# Side-chain recognition between a nanobody and a La-type RNA-binding domain

The target is the HTH La-type RNA-binding domain-containing protein of *Emiliania huxleyi*, or possibly one domain of it: MAEAASDSSLAPPAELVSQLGFYFSDSNLRRDRFLIRLTGADGTGAVPIETLATFNRVAAHTQDVGVIVAALRQAPGLVVSDDEQSVRRVSPLP

The starting nanobody, numbered sequentially along its chain, is: QVQLQESGGGLVQAGGSLRLSCAASGRTRSIVIWGWFRQAPGKEREFVATVLVSVGIIVYADFVKGRFTLSRDNAKNMVYLQMNSLKPEDTAVYYCGAVVRIKEGGRRYIQFYWGQGTQVTVSS

All structures and binding outcomes described here are computational predictions, and none comes from an assay.

## 1. Leu52 to Arg, Tyr109 to Phe, Ile110 to Leu

Leu52 in CDR2 rests against target Leu38. In CDR3, Tyr109 lies on target Gln63 and Asp64, and Ile110 on target Glu50, Ala53 and Thr54. Editing all three is predicted to weaken binding greatly, so the starting nanobody remains the working design. No reliable bound arrangement emerges. A charge beside a hydrophobic contact could be responsible, as could the lost hydroxyl or the shifted branch.

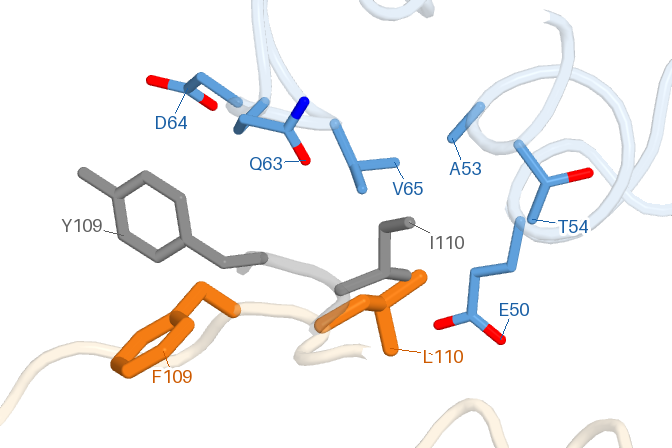
Ile110 to Leu and Tyr109 to Phe, overlaid on the earlier pose, with old side chains gray, new ones orange, and target Glu50, Ala53, Thr54, Gln63 and Asp64 blue. Only one of the repeated predictions is pictured each time, with dashes for its possible hydrogen bonds; a bond that most other predictions lack is treated as absent in the text.

## 2. Tyr109 to Ser, Ile110 to Val

This step shrinks the same CDR3 pair, which covers target Gln63, Asp64 and the helix around Ala53. It is predicted to weaken binding sharply and is discarded. The nanobody cannot be placed with confidence, perhaps because the smaller side chains bury too little surface.

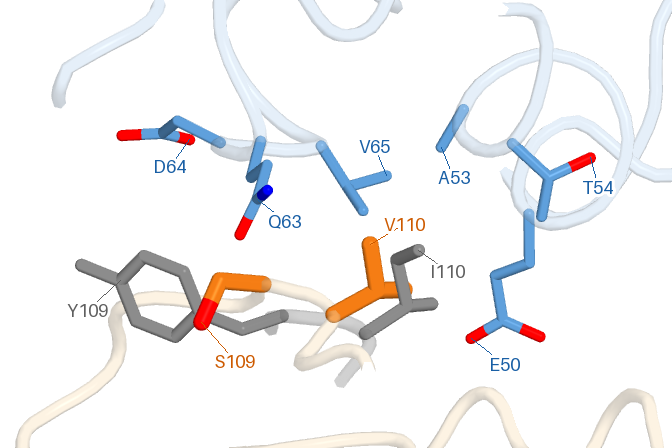
Ile110 to Val and Tyr109 to Ser, with target Ala53, Thr54, Gln63 and Asp64.

## 3. Val55 to Thr, Ile110 to Leu, Phe112 to Tyr

Val55 in CDR2 touches target Pro48, while Ile110 and Phe112 in CDR3 share target Thr54. Together the edits are predicted to weaken binding severely, and none is kept. The complex is poorly defined. Leu110, shared with step 1, is a suspect, but the added hydroxyls may also matter.

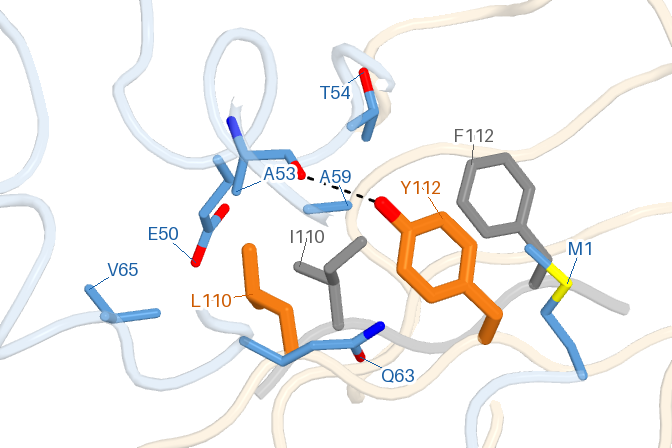
Ile110 to Leu and Phe112 to Tyr, with target Glu50, Ala53 and Thr54.

## 4. Ile57 to Trp, Val99 to Glu

Ile57 in CDR2 sits against target Arg37 and Leu38, and Val99 in CDR3 against target Thr54. The replacements are predicted to weaken binding greatly and are dropped. No dependable pose is found. The indole may be too bulky, or the carboxylate too costly to strip of water.

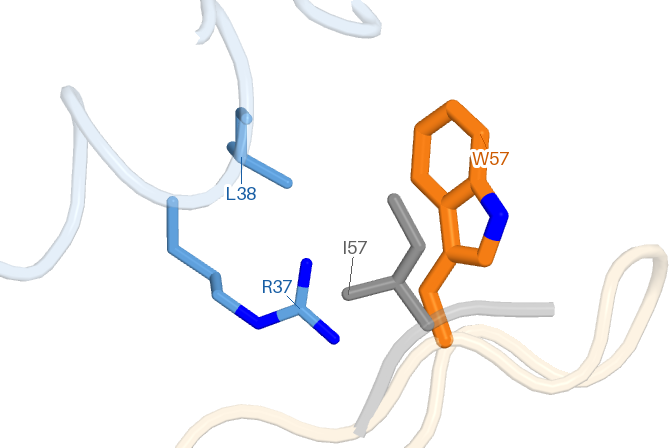
Ile57 to Trp, overlaid on the earlier pose, with target Arg37 and Leu38.

## 5. Arg108 to Ser, Tyr109 to Asn

Arg108 in CDR3 forms a salt bridge with target Glu50, pairs backbone to backbone with target Val65, and hydrogen-bonds to the target's Gln85 and Glu84 backbone. Tyr109 covers target Gln63 and Asp64. Shortening both is predicted to weaken binding substantially, leaving the working design unchanged. The variant has no convincing placement; serine presumably lacks the reach and charge to sustain the arginine's network.

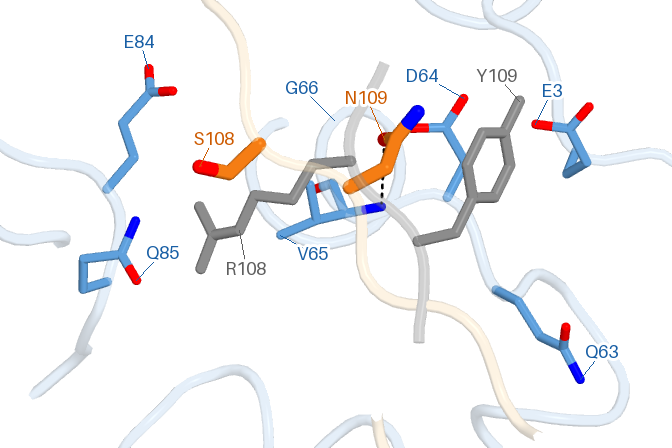
Arg108 to Ser and Tyr109 to Asn, with target Gln63, Asp64, Val65, Glu84 and Gln85.

## 6. Leu52 to Tyr, Arg108 to Gln

A ring replaces the leucine on target Leu38, and an amide replaces the arginine paired with target Glu50. This combination is predicted to weaken binding greatly and is set aside. Its bound geometry is uncertain. Glutamine cannot form a salt bridge, and tyrosine may crowd the CDR2 contact.

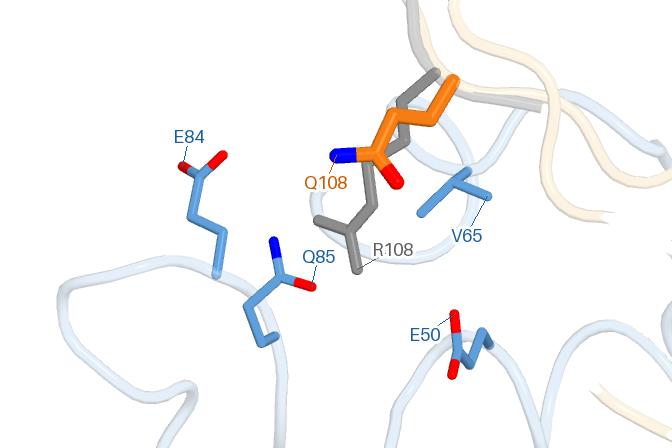
Arg108 to Gln, with target Glu50, Val65, Glu84 and Gln85.

## 7. Val55 to Ile, Gly56 to Asp, Tyr109 to Leu

Val55 meets target Pro48, its CDR2 neighbor Gly56 has no steady partner, and Tyr109 meets target Gln63 and Asp64. The step is predicted to strengthen binding, and all three edits enter the working design. Ile55 keeps target Pro48, Leu109 keeps target Asp64, and Asp56 makes no lasting contact. The aliphatic replacements may fit more snugly, though the contacts do not explain the gain.

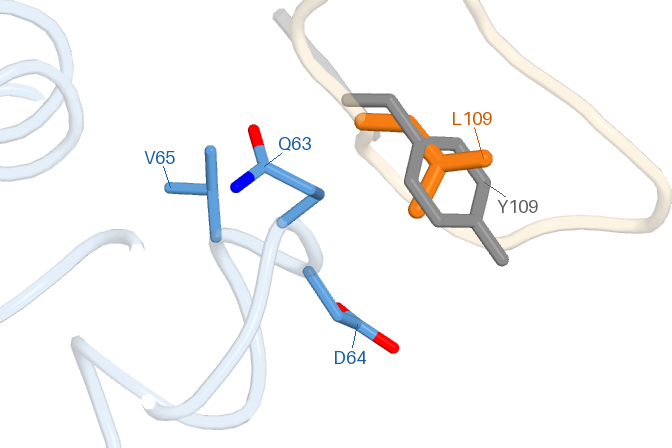
Tyr109 to Leu, with target Gln63, Asp64 and Val65.

## 8. Leu109 to Arg, Ile110 to Leu

Leu109 rests on target Asp64, while Ile110 now touches target Ala53 and shares a backbone hydrogen bond with target Gln63. These edits are predicted to weaken binding sharply and are not retained. No trustworthy pose results, despite the possible attraction between arginine and aspartate. Every Leu110 variant so far behaves this way, suggesting a preference for β-branching there.

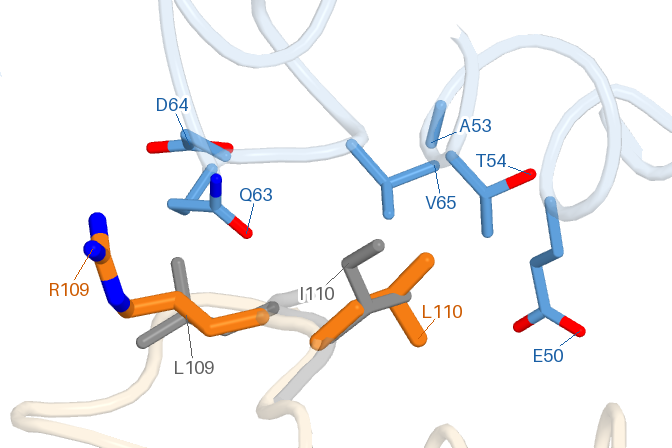
Ile110 to Leu and Leu109 to Arg, with target Ala53, Gln63 and Asp64.

## 9. Val32 to Ile, Arg107 to Lys, Leu109 to Ile

Val32 in CDR1 touches target Glu50. Arg107 in CDR3 forms a salt bridge with target Asp64, which Leu109 also contacts. The edits are predicted to weaken binding, and the working design stands. Ile32 keeps its partner, Ile109 adds target Gln63, and Ile110 gains target Thr54. Lys107, however, touches Asp64 without a salt bridge, a loss that may outweigh the extra packing.

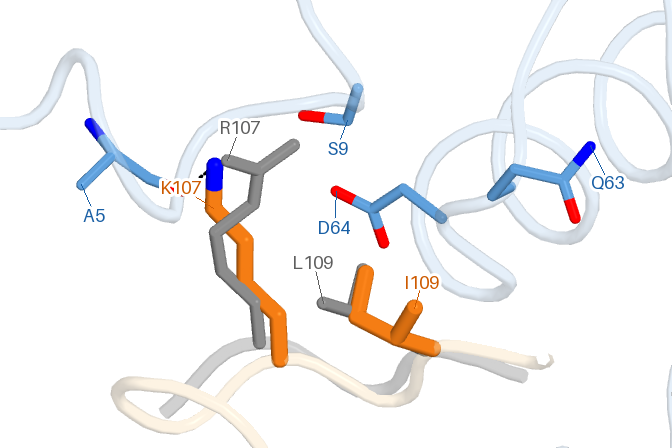
Leu109 to Ile and Arg107 to Lys, with target Gln63 and Asp64.

## 10. Arg101 to Gly, Ile110 to Val

Arg101 in CDR3 makes a salt bridge with target Glu50, and Ile110 engages target Ala53 and Gln63. Trimming both is predicted to weaken binding, so neither edit is kept. Val110 preserves those partners and also reaches Glu50, which Gly101 only grazes. The missing salt bridge, or a more flexible loop, is the likelier cause.

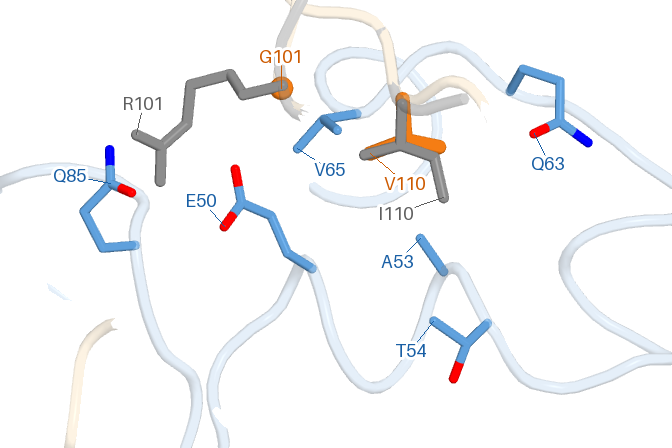
Ile110 to Val and Arg101 to Gly, with target Glu50, Ala53 and Gln63.

## 11. Leu109 to Gly, Phe112 to Ser

These CDR3 side chains lie on target Asp64 and Thr54, respectively. Their replacement is predicted to weaken binding severely and is rejected. No well-defined complex forms, plausibly because glycine and serine offer so little nonpolar surface.

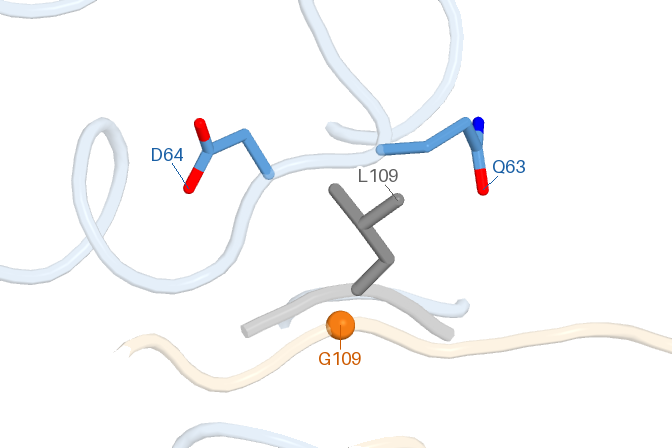
Leu109 to Gly, overlaid on the earlier pose, with target Gln63 and Asp64.

## 12. Lys103 to Leu, Ile110 to Val

Lys103 in CDR3 has no steady target contact, whereas Ile110 meets target Ala53 and Gln63. This pair is predicted to leave binding about the same and is not adopted. Leu103 also lacks a partner, and Val110 touches target Glu50 and Ala53 while keeping the backbone bond. Valine thus seems tolerated, which points toward Gly101 in step 10 and, less securely, Ser109 in step 2.

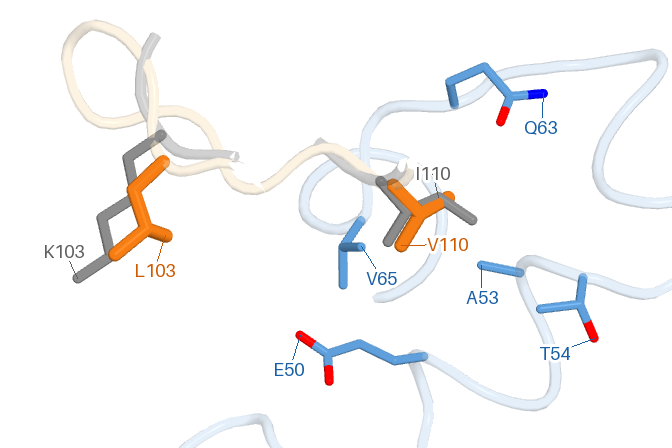
Ile110 to Val and Lys103 to Leu, with target Glu50, Ala53 and Gln63.

## 13. Ile33 to Val, Ser54 to Leu, Phe112 to Ile

Ile33 in CDR1 contacts target Thr51, Ser54 in CDR2 brushes target Pro48, and Phe112 lies on target Thr54. Changing them is predicted to weaken binding, and the variant is dropped. Val33 shifts to target Thr54, Leu54 skims target Glu50, and Ile110 gains packing on target Gln63. Ile112 has no steady contact, suggesting that a ring reaches better from this position.

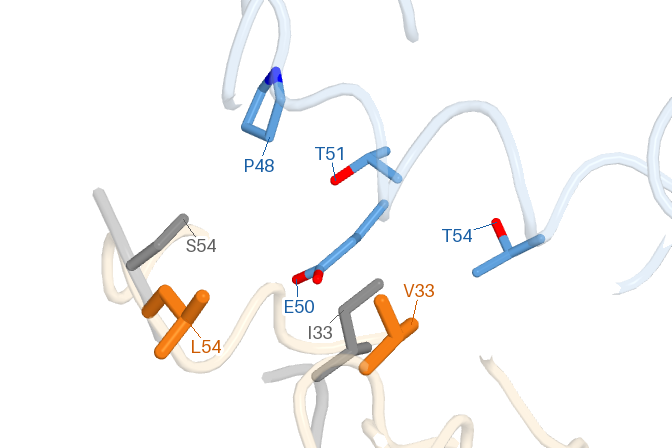
Ile33 to Val and Ser54 to Leu, with target Pro48, Glu50, Thr51 and Thr54.

## 14. Arg108 to Phe, Leu109 to Ile

Arg108 links target Glu50, Val65, Glu84 and Gln85, and Leu109 touches target Asp64. The edits are predicted to weaken binding greatly and are discarded. Phe108 retains the packing and backbone bond with Val65 but loses the other links. Ile109 adds target Gln63, Ile110 adds target Val65, and binder Ser54 hydrogen-bonds to target Glu50. These gains apparently cannot replace the guanidinium group's polar network.

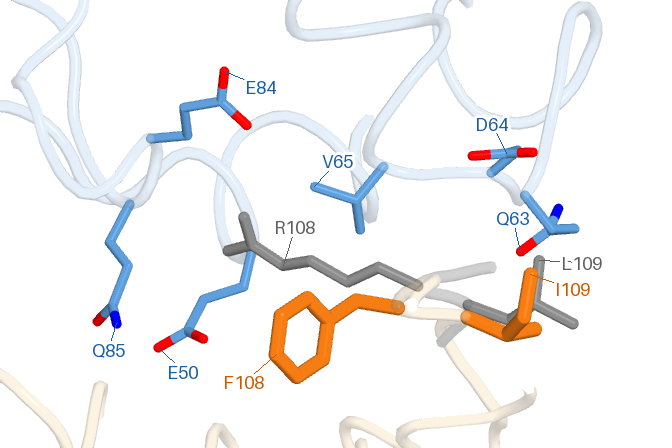
Arg108 to Phe and Leu109 to Ile, with target Glu50, Asp64, Val65, Glu84 and Gln85.

## 15. Leu52 to Val, Phe112 to Tyr

Leu52, on target Leu38, becomes shorter, and Phe112, on target Thr54, acquires a hydroxyl. The pair is predicted to strengthen binding and joins the working design. Val52 touches both target Leu38 and Pro48, while Tyr112 stays on Thr54. Binder Ile55, Val59 and Ile110 gain target Leu38, Arg37 and Thr54, respectively, although Ile110 loses its backbone bond to target Gln63. The smaller valine may let CDR2 settle closer, but neither edit is tested alone.

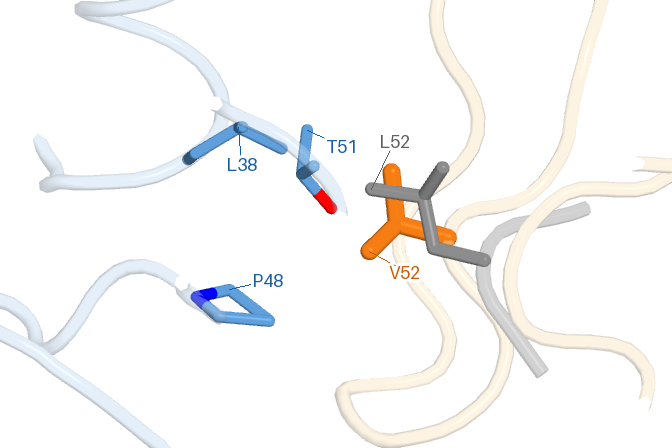
Leu52 to Val, with target Leu38, Pro48 and Thr51.

## 16. Ile57 to Arg, Val99 to Ala, Arg101 to Lys

Ile57 lies against target Arg37 and Leu38, Val99 touches target Thr54, and Arg101 pairs with target Glu50. This step is predicted to weaken binding sharply and is not kept. Ala99 and Lys101 preserve their interactions, and Arg57 touches Leu38 and hydrogen-bonds to the Arg37 backbone.

Elsewhere, binder Ile33 moves from target Thr51 to Thr54, and Val52 from target Pro48 to Thr51. Ile110 regains its backbone bond, while Arg108 loses its bond to target Glu84. A positive charge beside target Arg37 may be unsettling the interface.

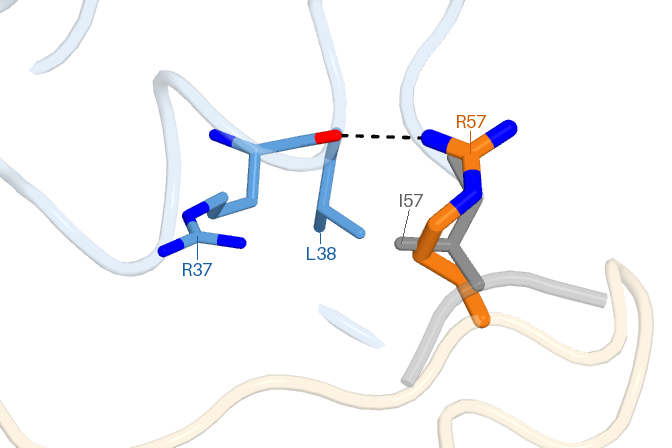
Ile57 to Arg, with target Arg37 and Leu38.

## 17. Val32 to Leu, Val59 to Ile, Leu109 to Ser

Val32 meets target Glu50, Val59 in CDR2 meets target Phe34 and Arg37, and Leu109 meets target Asp64. The combination is predicted to weaken binding greatly, so the working design stays. No credible placement is found. Ser109 echoes the small residues of steps 2, 5 and 11, though crowding at either enlarged position is also possible.

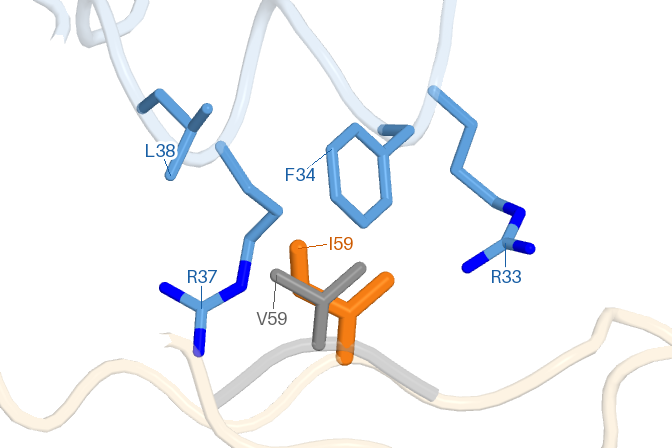
Val59 to Ile, with target Arg33, Phe34, Arg37 and Leu38.

## 18. Arg101 to Tyr, Arg108 to Asn

Both CDR3 arginines form salt bridges with target Glu50. Exchanging them for neutral residues is predicted to weaken binding severely, and the edits are dropped. The pose becomes unreliable, probably because Glu50 loses these positive partners and asparagine cannot span the network around position 108.

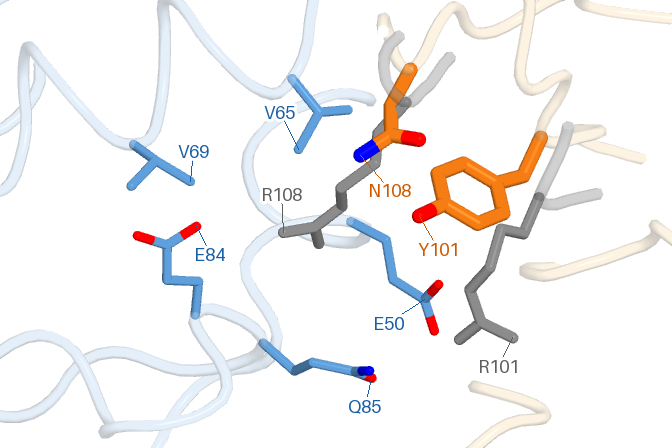
Arg108 to Asn and Arg101 to Tyr, with target Glu50, Val65, Glu84 and Gln85.

## 19. Ile33 to Met, Ile58 to Thr

Binder Ile33 touches target Thr51, and the backbone of Ile58 in CDR2 hydrogen-bonds to target Arg37. The edits are predicted to strengthen binding, and both are carried forward. Met33 and Thr58 keep these contacts, while binder Thr50 newly reaches target Phe34. Flexible methionine may ease local packing, but its effect cannot be separated from that of Thr58.

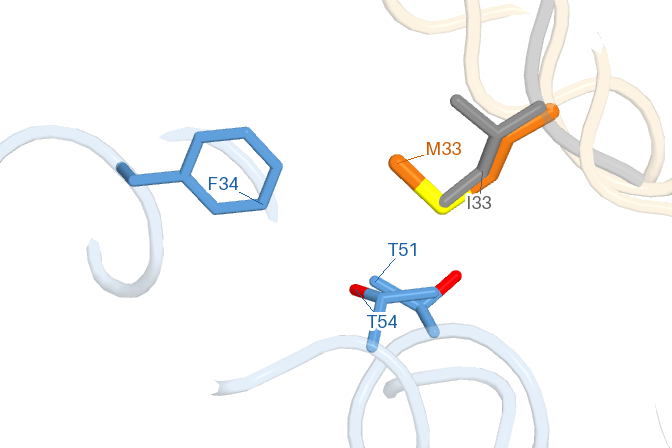
Ile33 to Met, with target Phe34, Thr51 and Thr54.

## The resulting design and the target's preferences

The working design from step 19 is the best overall, with far stronger predicted binding than the start. It carries Met33, Val52, Ile55, Asp56, Thr58, Leu109 and Tyr112: QVQLQESGGGLVQAGGSLRLSCAASGRTRSIVMWGWFRQAPGKEREFVATVVVSIDITVYADFVKGRFTLSRDNAKNMVYLQMNSLKPEDTAVYYCGAVVRIKEGGRRLIQYYWGQGTQVTVSS

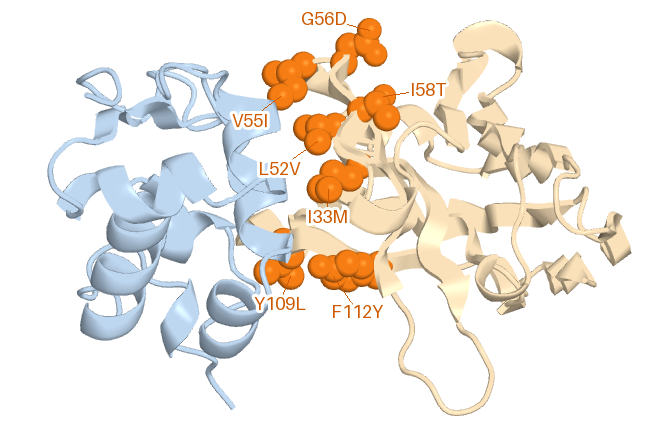
The whole final complex, with the target pale blue, the nanobody pale orange, and side chains that differ from the start as orange spheres.

Because edits always come in groups, preferences at single positions are inferences. Against the target's acidic surface, the predictions favor arginine at binder positions 101 and 108, facing Glu50, and at 107, facing Asp64. Around these charges they favor leucine at 109, β-branched isoleucine or valine at 110, and an aromatic ring at 112, which joins Val99 on target Thr54.

Against target Phe34, Arg37, Leu38 and Pro48, the predictions favor modest aliphatic side chains in CDR2: Val52, Ile55, Ile57 and Val59, supported by the backbone bond from position 58. In CDR1, Val32 and Met33 cover target Glu50 and Thr51.

The predictions disfavor combinations that replace the interface arginines, put bulky or charged residues at 52 or 57, place leucine at 110, or cut 109 or 112 down to a small side chain.